# Designing a nanobody against a pyridoxamine 5'-phosphate oxidase family protein

Target, a Propionibacteriales pyridoxamine 5'-phosphate oxidase family protein or one domain of it: MARYGHLSELDVEECRHLLRGRTVGRVGWTSSSGPQILPVTYTLAGDAIVFRVRPGSRLGELAEATEVSFQVDDLDDETRTGWSVLVTGRSGPWTGAVGEEPQPWAPGERPLVIGIEPDVITGRSVAAD

Starting nanobody, numbered sequentially along the chain: QVQLQESGGGLVQAGGSLRLSCAASGSTFGISNTGWYRQAPGKEREFVATIFSGGLPIYADSVKGRFTISRDNAKNTVYLQMNSLKPEDTAVYYCAVRQQGPGDPDETERYWGQGTQVTVSS

The predicted pose of the binder on its target:
Amino acid sequence: MARYGHLSELDVEECRHLLRGRTVGRVGWTSSSGPQILPVTYTLAGDAIVFRVRPGSRLGELAEATEVSFQVDDLDDETRTGWSVLVTGRSGPWTGAVGEEPQPWAPGERPLVIGIEPDVITGRSVAAD
Amino acid sequence: QVQLQESGGGLVQAGGSLRLSCAASGSTFGISNTGWYRQAPGKEREFVATIFSGGLPIYADSVKGRFTISRDNAKNTVYLQMNSLKPEDTAVYYCAVRQQGPGDPDETERYWGQGTQVTVSS
Repeated sequence: MARYGHLSELDVEECRHLLRGRTVGRVGWTSSSGPQILPVTYTLAGDAIVFRVRPGSRLGELAEATEVSFQVDDLDDETRTGWSVLVTGRSGPWTGAVGEEPQPWAPGERPLVIGIEPDVITGRSVAAD
Repeated sequence: QVQLQESGGGLVQAGGSLRLSCAASGSTFGISNTGWYRQAPGKEREFVATIFSGGLPIYADSVKGRFTISRDNAKNTVYLQMNSLKPEDTAVYYCAVRQQGPGDPDETERYWGQGTQVTVSS
């Protein structure tokens, strides 16, 4: 008789607050070589999700307008609590201002800036019982 | 490392209220959530409520609607407001944080306070 946690829907403003509190997310899209999901260090510029990539990389494909999913979470496996936010939108090159950025994880050239303009933002939380 | 001090426990009649406090001191960087747990005699410690660093509260079903978790960032203190208390809520209540290690953002540990007794009489 295992008990599962309960899912609760988050409203859009809760989702936006949660996105501001993290620095790593995952971007997913359909590439010519099949589905892709890769982590990025991101920041927000207004409602847009912004991250830097190497132009010749797989992520560099996102400079072409592409439908994407972007996901961020924080999961506590020990308590089975947490939240997840999913953004669907469209990628493209970002030419606007970029605010404060997280410390780079590793050195390297990532001069290409990609932005995701959100279309739909949804989120859920889970509580153990 | 982070140090936690719980307070606010005591004896209360069924239907009453208490407010627990969890004051954090020392190294508070990297806390992903701060929560309350309880352990009744002869039972395993169970989750009660947590608040994530972005402000999102999450509750166990048994306390949802009766308990409210909140945070005062200026005081580094998390509160648990417990209303409509029942004898079944009788337990030692522990505060705990989930905290990233200073050199490894992927490693987390949970640090516990010493606990505060809540006794609900009928």

All structures and binding effects here are computed predictions, and experiments might show something different.

## CDR2 and CDR3 at the target's strands

Is the starting binder improved by F52→I, Y59→A and R110→K together?

Result: It appears not; predicted binding worsens.

In CDR2, the F52 ring lies against target D74, T81, G82 and W83, while Y59 only grazes target A127. In CDR3, R110 forms salt bridges with target D76 and E78. Isoleucine lacks the flat ring and lysine has less reach than arginine, so either could matter, but the variant cannot be placed reliably. The start remains the working design.

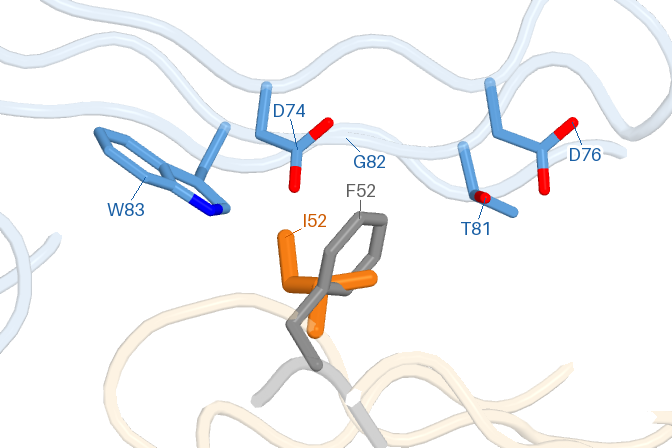
F52→I overlaid on the earlier pose near target D74, T81 and W83, with the old side chain gray, the new one orange and target residues blue. In every panel, a dashed line is a polar contact in that particular model; the discussion ignores those that don't recur across predictions.

True or false: T50→A, I58→V and R110→H make a weaker predicted binder.

Result: True, it is predicted to be weaker, and the changes are dropped.

CDR2's T50 only brushes target T81, but I58 rests on target T81, G82, V126 and A127. Valine would cover less of that surface, and histidine, short and mostly neutral, would struggle to replace R110's salt bridges. With no dependable pose, these remain possibilities.

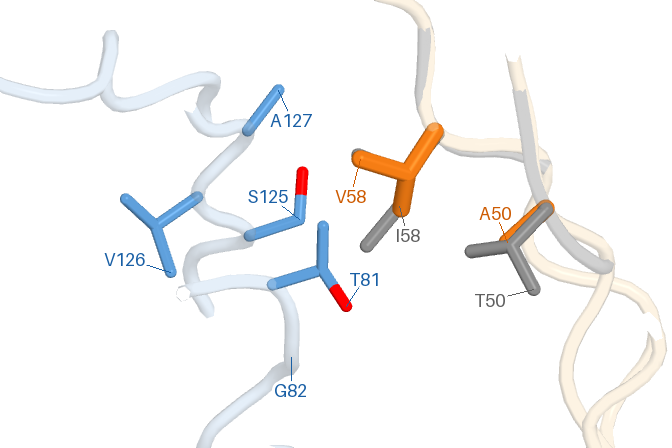
I58→V and T50→A overlaid on the earlier pose near target T81, G82, V126 and A127.

## CDR1 and CDR2 between the target's helix and strands

How does predicted binding shift, if at all, with S32→R, G54→E and D106→G?

Result: It shifts upward, and this becomes the working design.

G54 in CDR2 had no lasting contact. E54 reaches the target's helix, touching L18 and G21, making a backbone hydrogen bond with H17 and forming a salt bridge with R22 just beyond. In CDR1, S32 skimmed target D74, whereas R32 sits near the like-charged target R22. CDR3 position 106 makes no steady contact either way. E54 is a plausible source of the gain, despite its nearness to acidic D74, though this step cannot separate the changes.

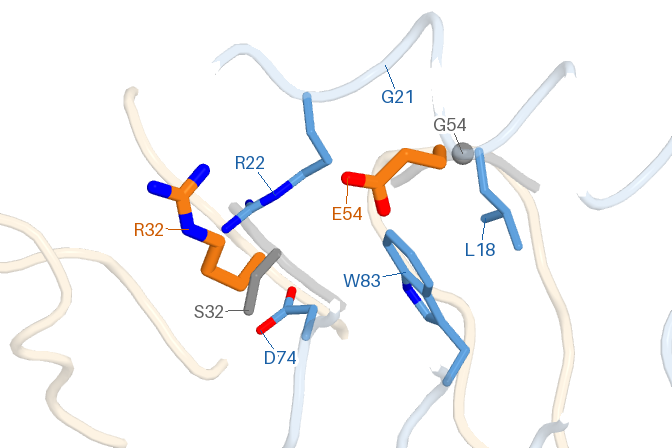
G54→E and S32→R beside target L18, G21, R22 and D74.

Is F52→Y a good idea or a bad idea for predicted binding?

Result: Neither, really. Modelled binding holds about steady, so F52 stays.

Tyrosine keeps the ring's contacts with target D74, G82 and W83 and adds hydrogen bonding to target T81, including its backbone. Such bonds may only repay the cost of taking a hydroxyl out of water.

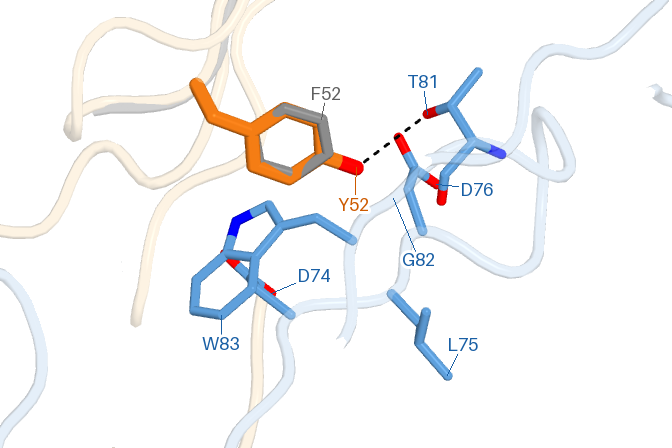
F52→Y among target D74, T81, G82 and W83.

Hypothetically, would F52→W with E109→K make the binder worse or better?

Result: Better, by prediction, and both changes join the working design.

The larger ring still covers target G82 and W83, extends to target D76 and T81, and hydrogen-bonds to target D74. Binder E54 gives up its bond to H17 but is no longer close to D74. CDR3 position 109 has no steady contact before or after, although a positive charge might suit this acidic target from a distance. Either change could be responsible.

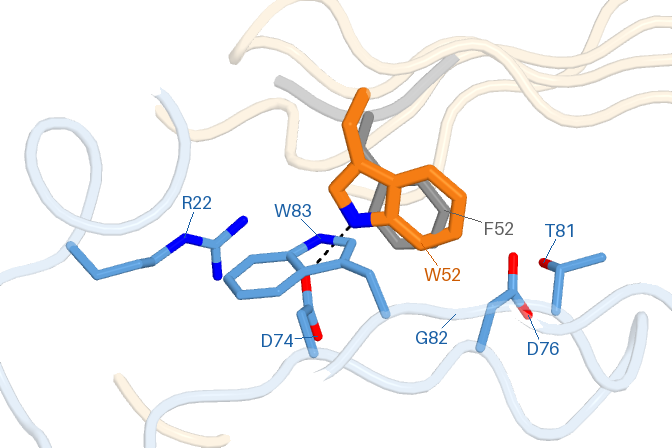
F52→W beside target D74, D76, T81 and W83.

Is the working design improved by R32→L, Y59→F and R98→K?

Result: It appears not; predicted binding falls sharply.

In the working design, R32 pairs with target D74, and R98 in CDR3 bridges target D74 and D76. Leucine removes one charge and lysine shortens the reach of the other, while Y59, which hardly meets the target, loses its hydroxyl. A poorer match to the acidic patch is a reasonable guess, but the variant has no trustworthy pose and is set aside.

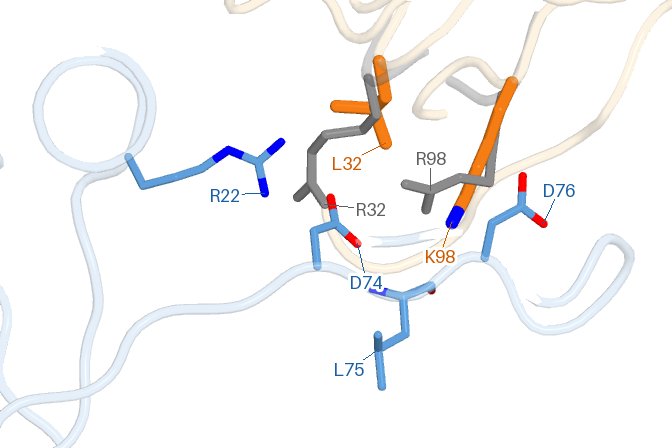
R98→K and R32→L near target R22, D74 and D76.

True or false: W52→F with L56→G weakens predicted binding.

Result: True, it becomes much weaker in the model, and neither change is kept.

L56 in CDR2 nestles against target L10, L18 and W83, a hydrophobic cluster. Glycine merely grazes target E14, the binder shifts, and its E54 leaves L18. F52 loses tryptophan's hydrogen bond but still lies on target D74, T81, G82 and W83. Since earlier designs tolerate phenylalanine, the missing leucine is the likelier cause.

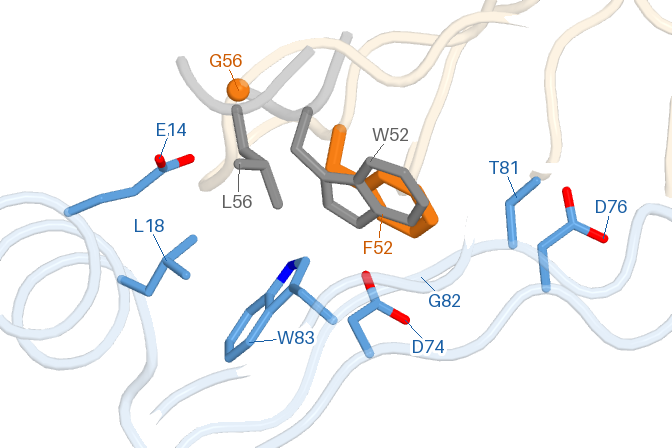
W52→F and L56→G with target E14, L18, D74 and W83.

Which way does predicted binding move with E54→S, I58→Y and R110→Y?

Result: It moves far downward, leaving the working design as it is.

Serine cannot replace E54's salt bridge to target R22, nor tyrosine those from R110 to target D76 and E78. A tyrosine at 58 may also be too bulky where isoleucine lies against target T81, G82, S125 and A127. The model finds no convincing arrangement, and the blame cannot be divided.

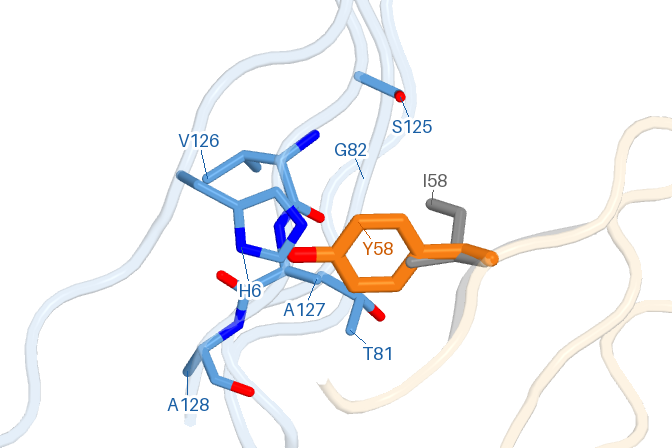
I58→Y overlaid on the earlier pose near target T81, G82, S125 and A127.

## CDR2 along the target's helix

What about E54→L alone: good idea or bad idea?

Result: Bad idea; predicted affinity drops steeply, and E54 stays.

Leucine might seem suited to target L18 and G21, which the glutamate touches, but it cannot pair with target R22. The variant's position on the target becomes uncertain, suggesting that hydrophobic contact alone is not enough here.

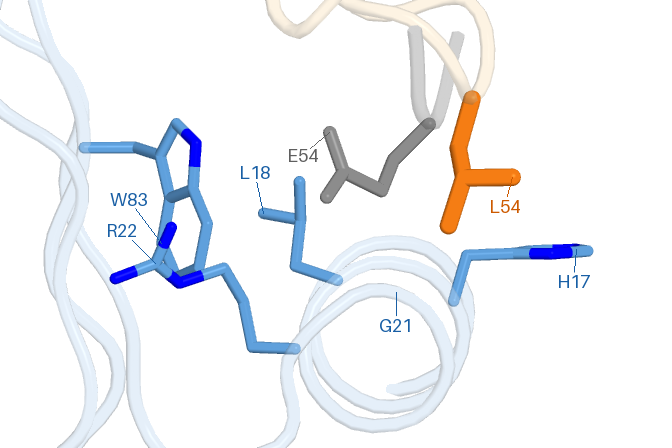
E54→L near target H17, L18, G21 and R22.

Would E54→D, hypothetically, leave the binder better or worse?

Result: Worse, according to the prediction, so glutamate is retained.

Aspartate has the same charge on a side chain one carbon shorter. It still touches target L18 but loses G21 and the salt bridge to R22, and framework D61 slips off target D129. The charge apparently needs enough length to reach its partner.

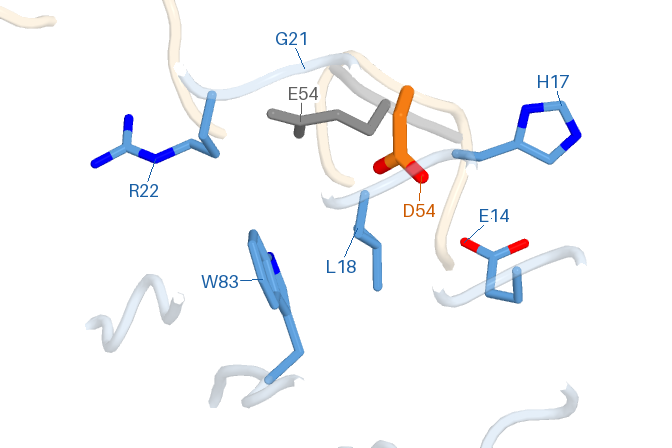
E54→D beside target H17, L18, G21 and R22.

Do E54→T, L56→Y and R110→Q improve the binder?

Result: It appears not; computed binding is far worse, and all are discarded.

Threonine and glutamine remove the charges that pair with target R22 and with target D76 and E78. Tyrosine puts a larger, more polar group where L56 fits against target L10, L18 and W83. Any of these could hurt, and no reliable complex emerges to distinguish them.

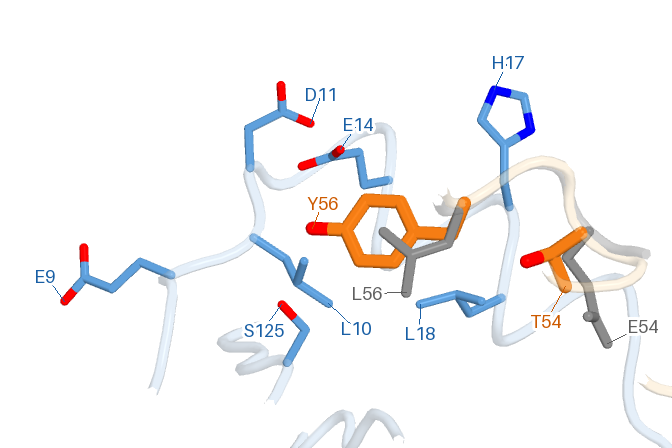
L56→Y and E54→T overlaid on the earlier pose near target L10, E14, H17 and L18.

## The target's acidic patch and the surrounding binder loops

True or false: R98→K by itself makes a weaker predicted binder.

Result: True, it is expected to bind more weakly, and R98 stays.

Lysine keeps the salt bridge with target D76 and gains a hydrogen bond to the backbone of target L75, but loses target D74. Arginine's broad, forked tip seems better able to span both aspartates. This drop is smaller than when R32→L and Y59→F came with it, so one or both probably added to that loss.

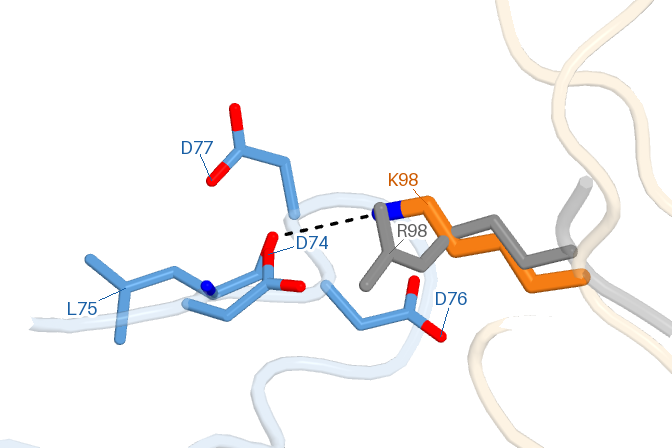
R98→K beside target D74, L75 and D76.

How, if at all, does W52→Y shift predicted binding?

Result: It shifts upward, and Y52 enters the working design.

Tyrosine rests on target D74 and W83, giving up tryptophan's hydrogen bond and its contacts with target D76, T81 and G82. Binder E54 now touches target H17, while binder N33, F47 and I58 lose contacts with target D76, T79 and T81, respectively. These contacts do not readily explain a gain. This design differs from the earlier, neutral F52→Y variant only by E109→K, which indirectly suggests that the lysine helps.

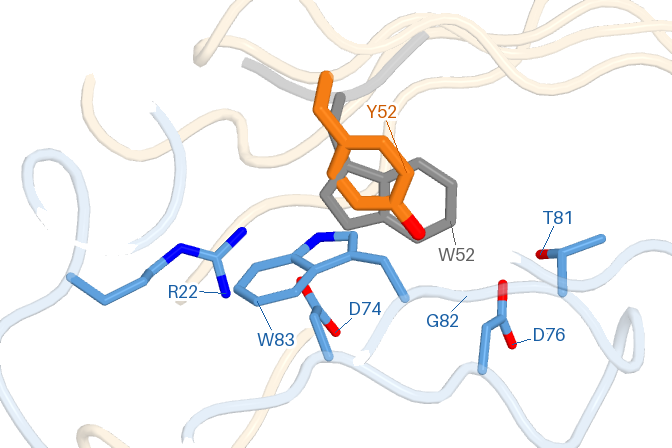
W52→Y among target D74, D76, T81 and W83.

Is S53→A a good or a bad idea in the model?

Result: A bad one; predicted binding drops, and serine stays.

Neither residue makes steady contact from this CDR2 position, yet the interface rearranges. Binder N33, T50 and Y52 gain contacts around target D76 and T81, while binder E54, L56 and P105 lose target H17, L10 and W105, respectively. The serine may help shape the loop that presents its neighbours.

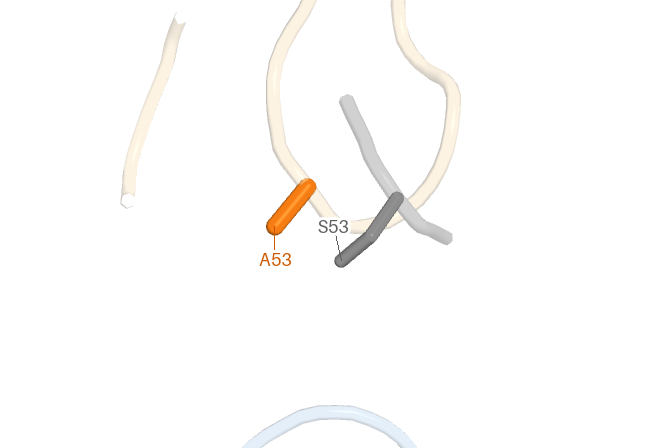
S53→A, with no target residue close enough to be drawn.

Hypothetically, is the binder worse or better with T28→I?

Result: Much worse in the prediction, so the change is rejected.

This CDR1 position has no lasting contact with either side chain. Binder L56 loses target L10, while binder F47, I58 and R98 gain contact with target T79, T81 and D76, respectively. Those modest differences do not account for so large a fall.

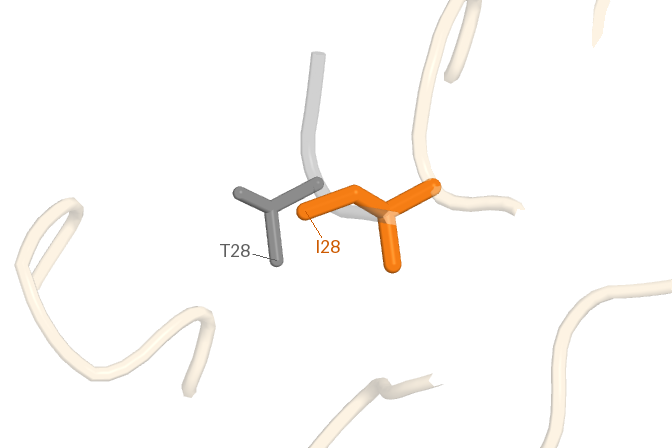
T28→I, with no target residue near enough to appear.

## CDR2 around target W83

Is the binder improved by Y52→L and R110→Y?

Result: It appears not; expected binding is far weaker, and the working design stands.

Leucine removes the aromatic face lying on target D74 and W83, and tyrosine removes the charge that meets target D76 and E78. Both losses could matter, but the variant's placement is too uncertain to say.

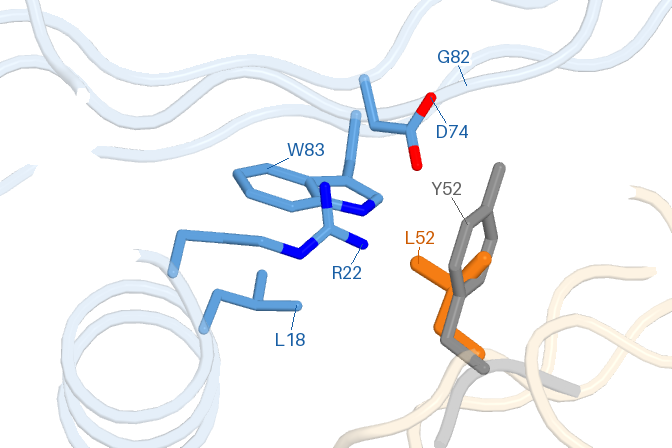
Y52→L overlaid on the earlier pose near target D74, G82 and W83.

True or false: L56→Q makes the modelled binder weaker.

Result: True, it is predicted to be much weaker, and L56 stays.

Glutamine is close to leucine in size but would bring a polar amide against target L10, L18 and W83. The model no longer settles on a credible pose. This isolated change suggests that the site needs a hydrophobic side chain as well as enough volume.

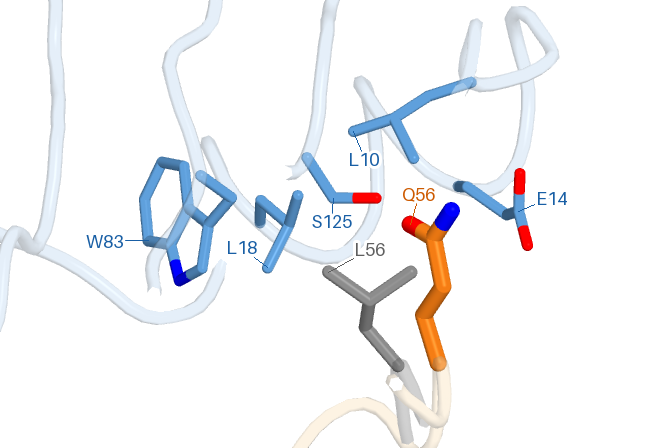
L56→Q overlaid on the earlier pose near target L10, L18 and W83.

Where does predicted binding go with Y52→R and L56→K?

Result: It goes far downward, and neither change is adopted.

Arginine could in principle pair with target D74, but it replaces the ring against target W83, while lysine brings a charge to the hydrophobic cluster that held L56. No dependable pose results. After L56→Q, the lysine is a likely contributor, though the arginine may be too.

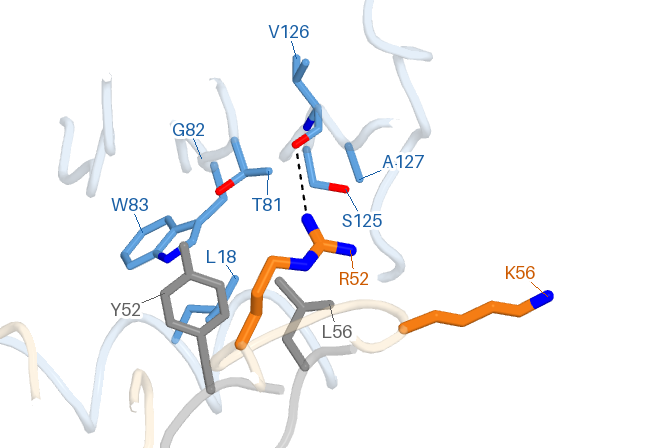
Y52→R and L56→K near target L18, T81, G82 and W83.

## What the target wants from a binder

The best design carries S32→R, F52→Y, G54→E, D106→G and E109→K. It has a confidently modelled interface and is predicted to bind far better than the start.

Final sequence: QVQLQESGGGLVQAGGSLRLSCAASGSTFGIRNTGWYRQAPGKEREFVATIYSEGLPIYADSVKGRFTISRDNAKNTVYLQMNSLKPEDTAVYYCAVRQQGPGDPGETKRYWGQGTQVTVSS

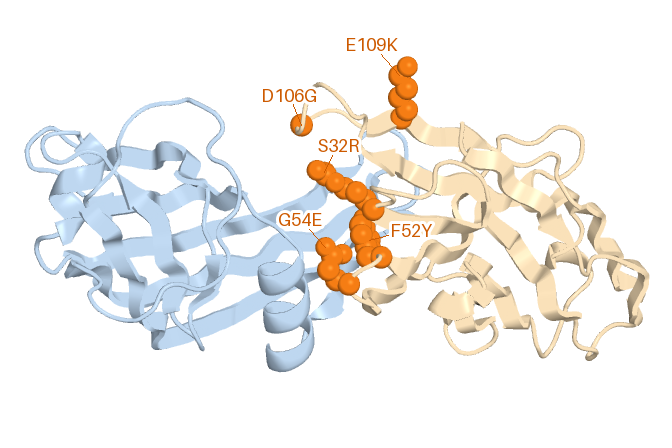
The final complex, with the target pale blue, the binder pale orange and side chains that differ from the start as orange spheres.

The predictions favor a CDR2 that presents an aromatic ring at 52, preferably tyrosine in this design, to target D74 and W83, and leucine at 56 to target L10, L18 and W83. At 54 they favor glutamate, long enough to touch the helix and pair with target R22.

For the target's acidic patch, they favor arginine at binder 98, spanning D74 and D76. Binder R110, bridging target D76 and E78, and I58, lying on target G82, S125 and A127, also look worth keeping, although neither is changed alone. Framework Y37, F47 and D61 add contacts with target T79, T81 and H6, respectively, and binder P105 meets target W105.

The predictions argue against shortening or neutralizing E54, putting a polar group at 56, or replacing R98 with lysine. They also favor leaving T28 and S53 in place, even though neither makes steady contact with the target.